# Mutations at the interface of a minibinder with Vibrio ParA

The binder covered a mostly helical surface of the Vibrio chromosome partitioning protein ParA, where exposed leucines lay among charged and polar side chains. It faced this surface with two strands, a helix and nearby loops.

Target sequence: MIYERYEPLLDRSDSLTGPDTNQDGIRDDIEAFIDVLEVTEPVRKALKQDARSAQENISYDFSDKTESSVSKATEISKKFDRALACYEFVGVEVDDIINSSRLLMSLTYNTKKRTLAFLSYNRLLNGSTSVMLAPEATYCE

Starting binder, 80 residues: MIILKIEEDGNFIYVYVTITNKDGETKRGLIIILKDVFDLDDEEDKNELKDAIIDAYKSFFSYGGEPPEIDEDDIEVEFV

Predicted complex (target, then binder):
Amino acid sequence: MIYERYEPLLDRSDSLTGPDTNQDGIRDDIEAFIDVLEVTEPVRKALKQDARSAQENISYDFSDKTESSVSKATEISKKFDRALACYEFVGVEVDDIINSSRLLMSLTYNTKKRTLAFLSYNRLLNGSTSVMLAPEATYCE
Amino acid sequence: MIILKIEEDGNFIYVYVTITNKDGETKRGLIIILKDVFDLDDEEDKNELKDAIIDAYKSFFSYGGEPPEIDEDDIEVEFV
């Protein structure tokens, strides 16, 4: 399976964000994984958009719950909402959207430190309301 | 009430989360974590994972703003 071959190559350093050589907001190893998938280019771009959103969730210090950190987490969560709309726009079925996004998050949060950072981010969204966006081209980056 | 079902299968840890608020509304979630991120044979790792997930989800369905206090009787955890 492609995951099993690729999983040993993931960055496991102590940094939250890891290496992003081309500075497109996707960790190098995650981007390499997406690039080997047999998908259409619109779908690959949506996967990268989702991966950028997953990376951003751990790129700010969310350990303290304040009005500022809650506002920041909410702003970032809207990028995830857009990524989901983009997936649907490019024709990805709902179950595949959910499975792909969960997989990308698991690969991105592949150390204890990264996983706990995501949970700190997610905590700040407790009690917030999500809006399902229409699947329009404007939500694709 | 928070119910966690945590199972390891293949290359992943699956954390199934069910949260029922005081109004009876239920939300279900699934978190997928790579197998080696937490050692489920180590009590410190198990507690750290459990506590972080409970903390992240205990306020999800709060009514009126303040998260409800969760006592141990309102939390069920199963490692499979």

All structures and outcomes here came from computation, and no affinity was measured. Each candidate was made from, and compared with, the incumbent, the best design up to that point. Mutated positions belong to the binder, residues numbered above 100 belong to the target, and others are identified as they appear.

## The third strand and the helix

Candidate 1 carried tyrosine in place of Ile32, glutamine in place of Glu48 and phenylalanine in place of Ala56, and was predicted to bind far less tightly than the starting design. Ile32 had rested against Arg102 and Ser106, Glu48 had formed a salt bridge with Lys112, and Ala56 had met Leu119 and Arg123. The new complex could not be modelled reliably, so crowding by the two rings remained only a possibility.

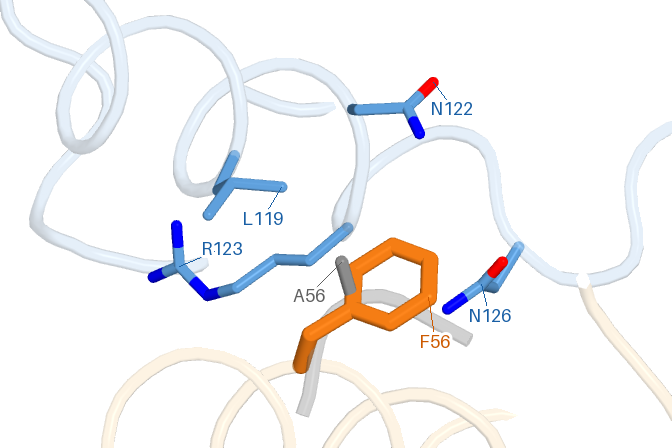
Phenylalanine (orange) in place of Ala56 (gray), with target Leu119, Asn122, Arg123 and Asn126 (blue). These views use one predicted model apiece and draw its polar contacts as dashes; the text counts only contacts that most of the models share.

Candidate 2, with glutamine in place of Ile32 and valine in place of Ile53, was predicted to be favorable for binding. Gln32 stayed against Arg102 but left Ser106, while helix position 53 only grazed Leu119 in either form. Binder Ser59 gained a hydrogen bond to the Arg123 backbone. A polar amide may suit the charged arginine, although neither mutation was tested alone. This candidate became the incumbent.

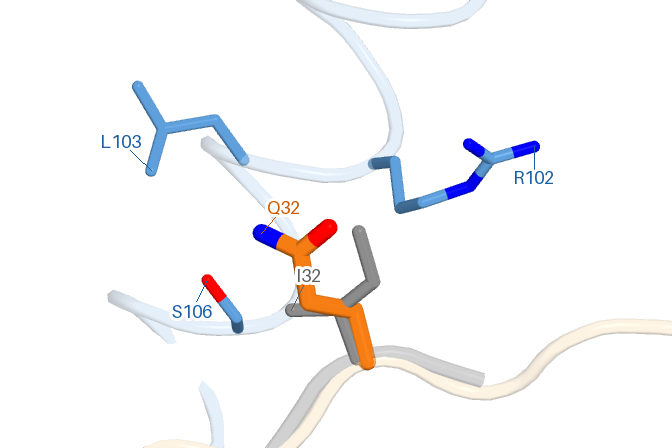
Glutamine in place of Ile32, with target Arg102, Leu103 and Ser106.

Candidate 3 had leucine in place of Lys27, lysine in place of Glu48 and tryptophan in place of Ala56, and its predicted binding was far weaker than the incumbent's. Lys48 turned the salt bridge with Lys112 into a meeting of like charges, and Leu27 lost a faint contact with Ser128. Trp56 hydrogen-bonded to Asn126, but the binder shifted and its strands lost contacts with Arg102 and Leu103.

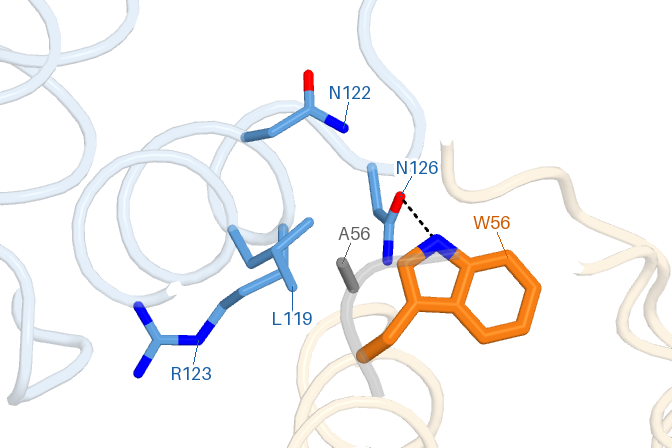
Tryptophan in place of Ala56, with target Leu119, Asn122, Arg123 and Asn126.

In candidate 4, alanine in place of Gln32, serine in place of Glu48 and leucine in place of Phe60 hurt predicted binding. Ala32 still reached Arg102, and position 60 remained marginal. The likeliest cost was at Ser48, short and uncharged, which gave up the Lys112 salt bridge and most of the contact with Leu116.

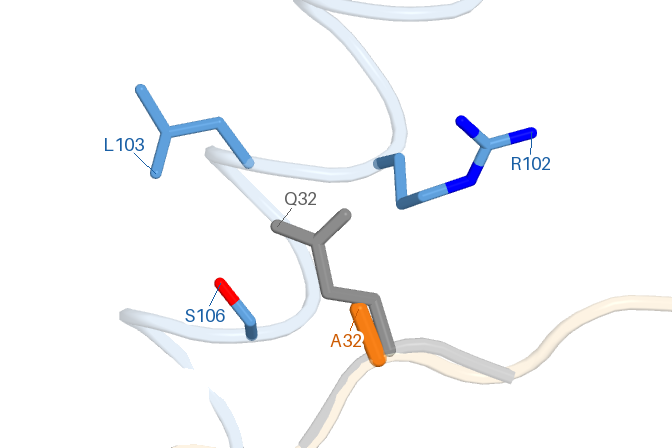
Alanine in place of Gln32, with target Arg102, Leu103 and Ser106.

## The strands and the edges of the site

Leucine in place of Phe12 and valine in place of Gln32 were expected to leave candidate 5 binding much less tightly. Val32 kept the Arg102 contact. On the second strand, the Phe12 ring had lain against Leu103 and Ser106, whereas leucine only brushed Ser106. Binder Asn11 and Leu34 also lost target Tyr3, suggesting that the ring helped seat this whole patch.

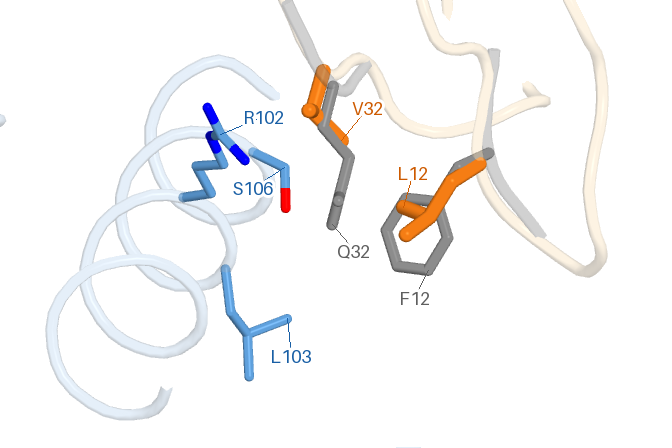
Valine in place of Gln32 and leucine in place of Phe12, with target Arg102, Leu103 and Ser106.

For candidate 6, with aspartate in place of Ser59 and tryptophan in place of Phe61, the computed effect on binding was neutral. Asp59 exchanged the hydrogen bond to the Arg123 backbone for a salt bridge with target Lys65, perhaps an even trade. Trp61 lost a glancing contact with Gly127. Neither mutation was kept.

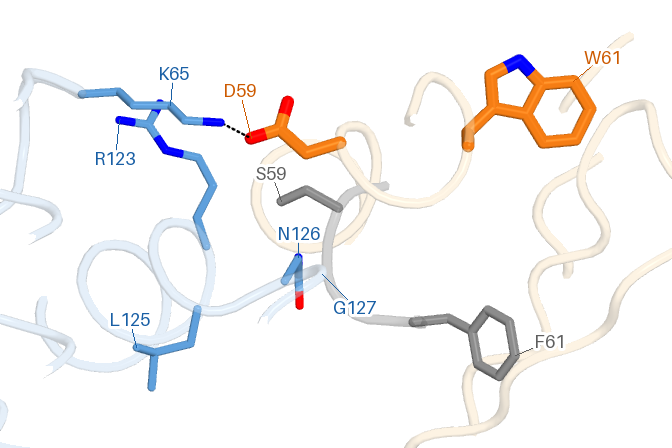
Aspartate in place of Ser59 and tryptophan in place of Phe61, with target Lys65, Arg123 and Asn126.

Candidate 7 combined tryptophan in place of Leu30, phenylalanine in place of Asp36 and methionine in place of Ala56, and its modelled binding fell far below the incumbent's. Trp30 stayed on Arg102, adding a backbone hydrogen bond, and Met56 extended to Asn122. Phe36 removed a like-charge approach to target Glu7 but also a salt bridge with target Arg12. That loss, or the added bulk, may have outweighed the new contacts.

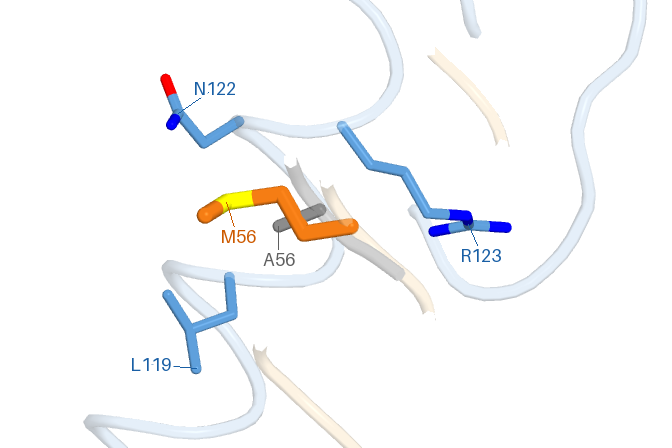
Methionine in place of Ala56, with target Leu119, Asn122 and Arg123.

Serine in place of Phe12 and phenylalanine in place of Leu34, in candidate 8, greatly hurt predicted binding. Ser12 lost Leu103 and Ser106. Phe34 reached target Glu7 and Leu10 but left Asn110, so a ring added on the third strand evidently did not make up for the one removed from the second.

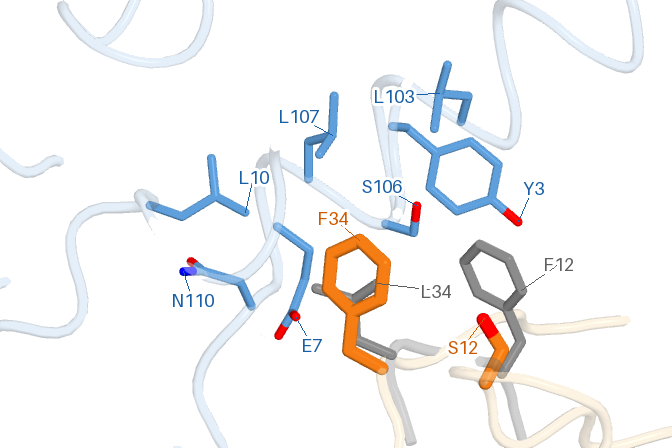
Phenylalanine in place of Leu34 and serine in place of Phe12, with target Tyr3, Leu103, Ser106 and Leu107.

## The helix and its neighbors

With tyrosine in place of Ser62, alanine in place of Tyr63 and aspartate in place of Gly65, candidate 9 was predicted to bind more tightly. These positions, at the helix end and in the following loop, had at most skimmed Asn126 and Gly127, and none held a lasting contact afterward. The hydrogen bond from binder Ser59 also disappeared, so these contacts did not explain the gain. The candidate became the incumbent, carrying all three mutations forward.

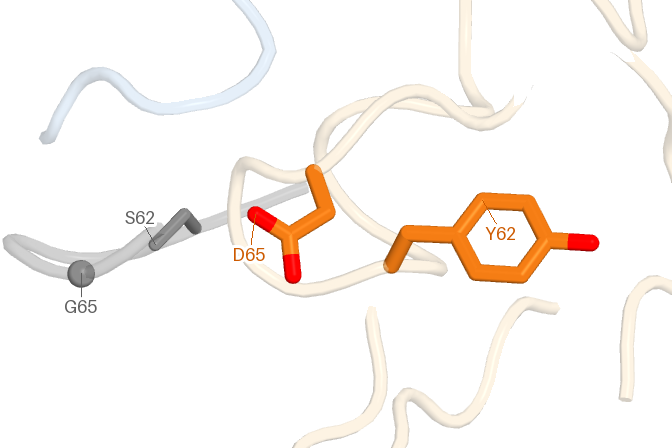
Tyrosine in place of Ser62 and aspartate in place of Gly65, with the old binder laid onto the new pose and no target residue near enough to draw.

Candidate 10 introduced glutamine in place of Ala52 and arginine in place of Tyr57, and the prediction was strongly unfavorable. Gln52 pressed against Leu116, which alanine had only grazed, while position 57 stayed loosely near Asn122. Binder Ile33 lost Thr115 and Glu48 loosened against Lys112, possibly because the longer glutamine wedged the surfaces apart.

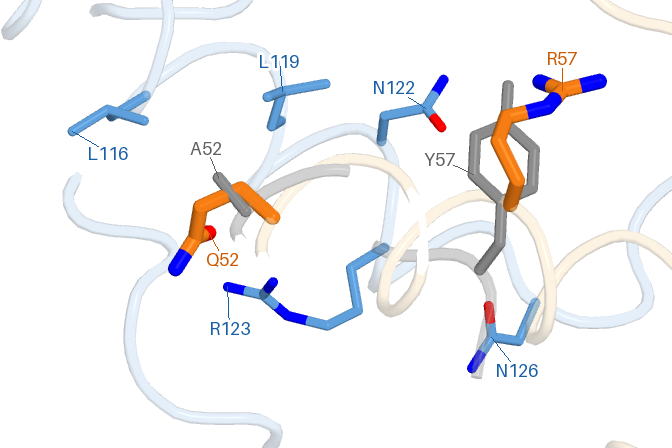
Glutamine in place of Ala52 and arginine in place of Tyr57, with target Leu116, Leu119 and Asn122.

In candidate 11, with glycine in place of Leu30 and glutamate in place of Phe60, predicted binding was weaker than the incumbent's. Glu60 moved against Asn126 and hydrogen-bonded to the Gly127 backbone. Gly30, however, had no side chain to lay along Arg102, and glycine can also destabilize a strand.

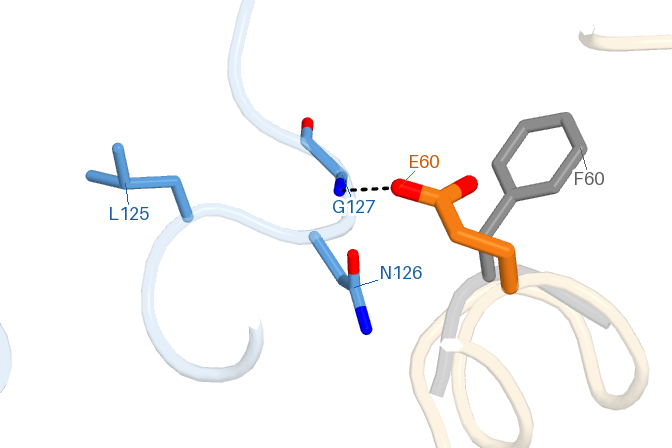
Glutamate in place of Phe60, with target Leu125, Asn126 and Gly127.

Candidate 12's tyrosine in place of Lys27, threonine in place of Ile31 and aspartate in place of Glu48 reduced computed binding. Asp48 preserved the Lys112 salt bridge, and position 31 still only brushed Leu119. The clearest loss was the hydrogen bond from Lys27 to the Asn126 backbone.

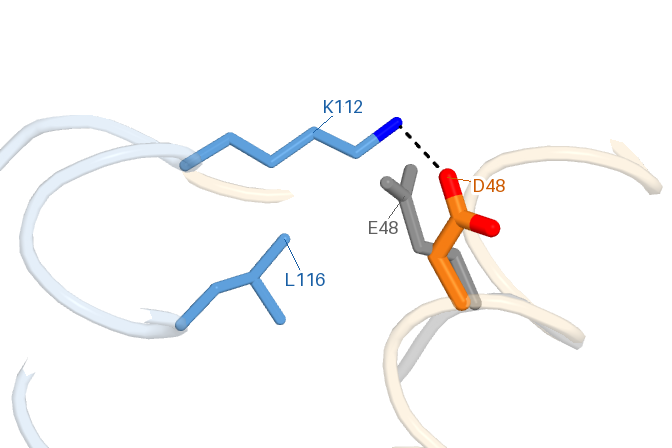
Aspartate in place of Glu48, with target Lys112 and Leu116.

## The loop before the helix and the surrounding positions

Isoleucine in place of Leu30 and glycine in place of Val37 were predicted to make candidate 13 a far weaker binder. Ile30 retained Arg102. Val37 had fitted against the target loop of Asn110 and Thr111 and the adjoining Lys112, all of which glycine hardly reached. Added contacts along the binder helix apparently could not replace that fit.

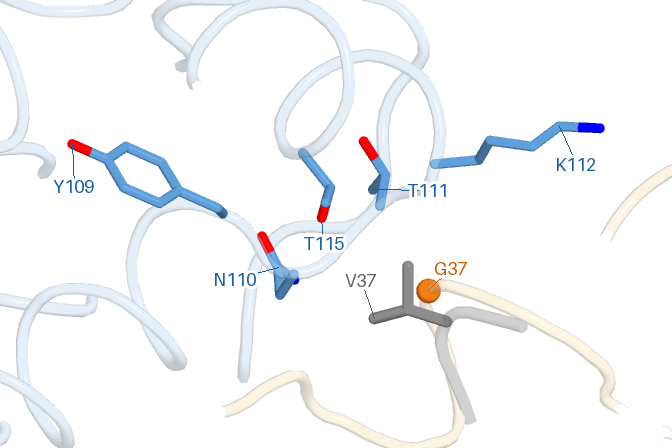
Glycine in place of Val37, with target Asn110, Thr111 and Lys112.

Candidate 14, with asparagine in place of Asp36 and alanine in place of Phe38, was predicted to be unfavorable for binding. Asn36 shed both the repulsion from target Glu7 and the salt bridge with target Arg12. Ala38 no longer covered Lys112 and Thr115, and the neighboring binder Val37 slipped from Lys112 toward Thr115, suggesting that the ring had steadied the loop.

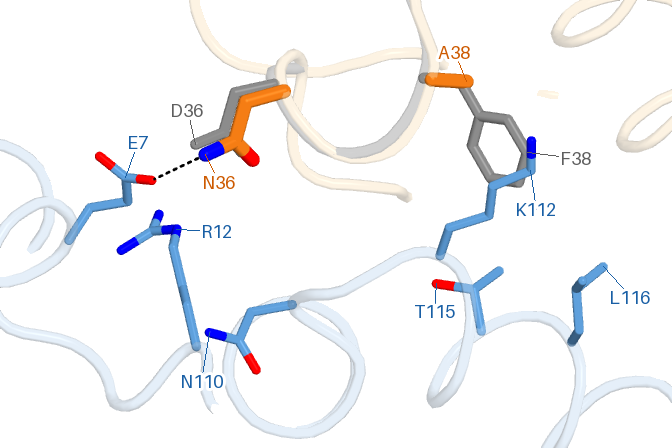
Asparagine in place of Asp36 and alanine in place of Phe38, with target Glu7, Arg12, Lys112 and Thr115.

Candidate 15 had histidine in place of Gly29, aspartate in place of Glu44 and asparagine in place of Ser59, and its expected binding was on par with the incumbent's. Positions 29 and 44 stayed clear of the target. Asn59 settled against Asn126 and binder Tyr57 hydrogen-bonded to Asn122, with no evident net benefit. The incumbent was retained.

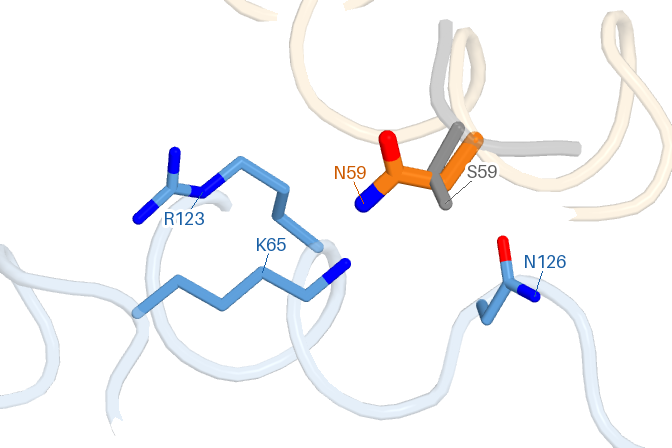
Asparagine in place of Ser59, with target Lys65, Arg123 and Asn126.

Threonine in place of Phe12 and glutamate in place of Tyr57 hurt the predicted binding of candidate 16. Position 57 remained peripheral, but the small, polar Thr12 lost the ring's contacts with target Tyr3, Leu103 and Ser106, again pointing to a need for broad nonpolar cover there.

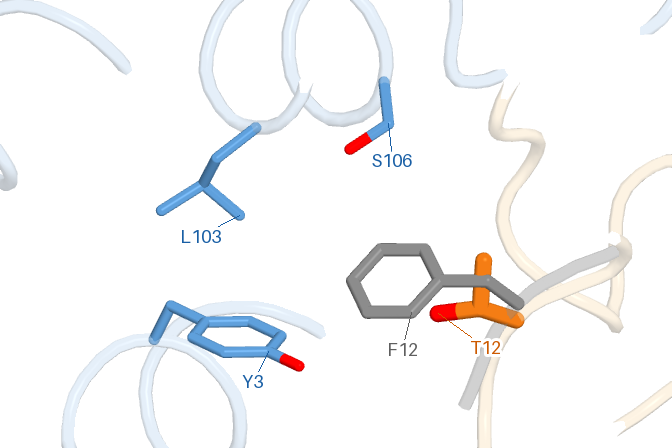
Threonine in place of Phe12, with target Tyr3, Leu103 and Ser106.

Candidate 17, bearing aspartate in place of Lys27 and leucine in place of both Phe38 and Ala56, was expected to bind far less tightly. Asp27 lost the hydrogen bond to Asn126, Leu38 kept Lys112 but not Thr115, and Leu56 traded Leu119 for Asn122. The leucines stayed nonpolar, so shape may have mattered as well as chemistry.

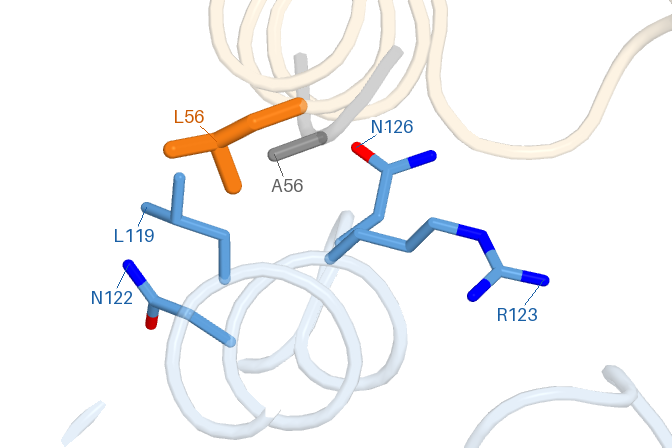
Leucine in place of Ala56, with target Leu119, Asn122, Arg123 and Asn126.

For candidate 18, with methionine in place of Gln32, serine in place of Val37 and glycine in place of Ala56, the prediction was highly unfavorable. Met32 added Leu103, and Ser37 hydrogen-bonded to the Asn110 backbone but lost Lys112. Gly56 left Leu119 and scarcely reached Arg123, suggesting that this helix position could also be too small.

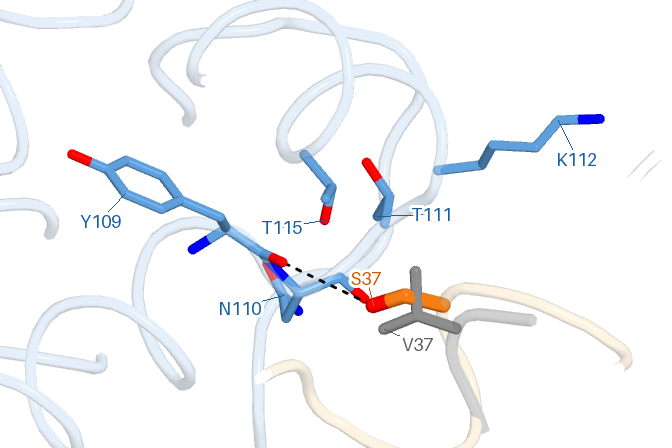
Serine in place of Val37, with target Asn110, Thr111 and Lys112.

Candidate 19 placed threonine in place of Ile33, alanine in place of Val37 and histidine in place of Phe38, and its modelled binding was much weaker than the incumbent's. Thr33 and His38 both hydrogen-bonded to Thr115, and Thr33 also to the Tyr109 backbone. Yet Ala37 kept only Thr111, and binder Leu34 lost Leu107. The polar bonds seemingly did not repay the lost nonpolar contact.

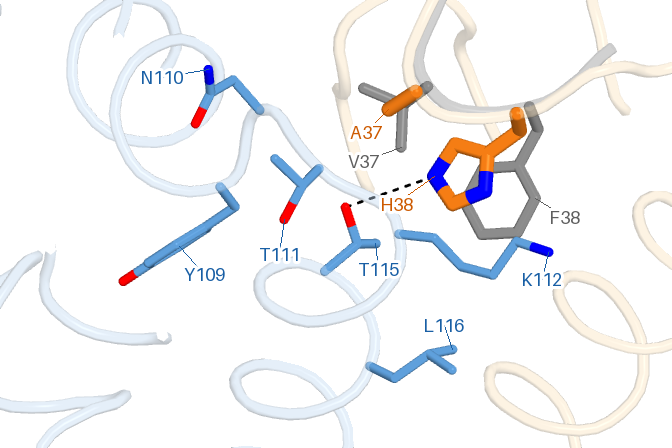
Alanine in place of Val37 and histidine in place of Phe38, with target Asn110, Thr111, Lys112 and Thr115.

## The assembled interface

Candidate 9 was the best design overall, with a confidently modelled interface and predicted binding far better than at the start. It carried Gln32, Val53, Tyr62, Ala63 and Asp65.

Final binder: MIILKIEEDGNFIYVYVTITNKDGETKRGLIQILKDVFDLDDEEDKNELKDAVIDAYKSFFYAGDEPPEIDEDDIEVEFV

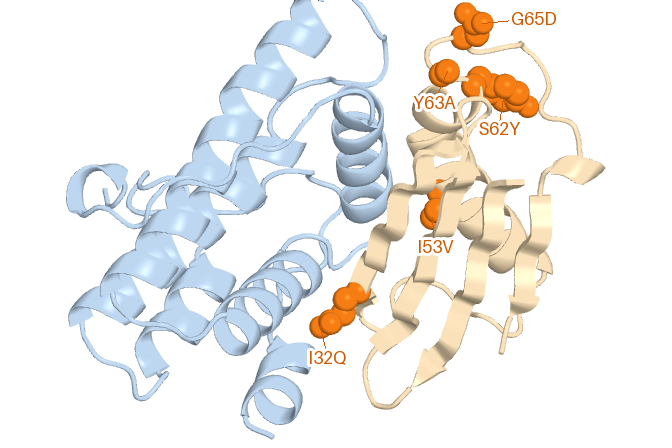
The final complex, with the target in pale blue, the binder in pale orange and side chains that differ from the start as orange spheres.

Because mutations always came in groups, preferences at single positions remained inferences. The predictions favored a nonpolar center: the binder's aromatic Phe12 against target Tyr3, Leu103 and Ser106, Leu34 against Leu107, Ile33 against Thr115, and branched Val37 and aromatic Phe38 around Asn110 to Thr115. Arg102 was best served by Leu30 and Gln32, and Leu119 and Arg123 by the small Ala56.

Around this center, the favored design met positive target residues with acids: binder Asp36 with target Arg12, binder Asp45 and Glu48 with Lys112, binder Asp55 with Arg123, and binder Glu66 with target Lys65 and Arg123. Binder Lys27 supplied a hydrogen bond to the Asn126 backbone.

The predictions weighed against shrinking binder positions 12, 37 or 38, resizing Ala56 in either direction, enlarging Ala52, and removing or reversing the charge at position 48. New hydrogen bonds did not rescue candidates that had given up close nonpolar fit.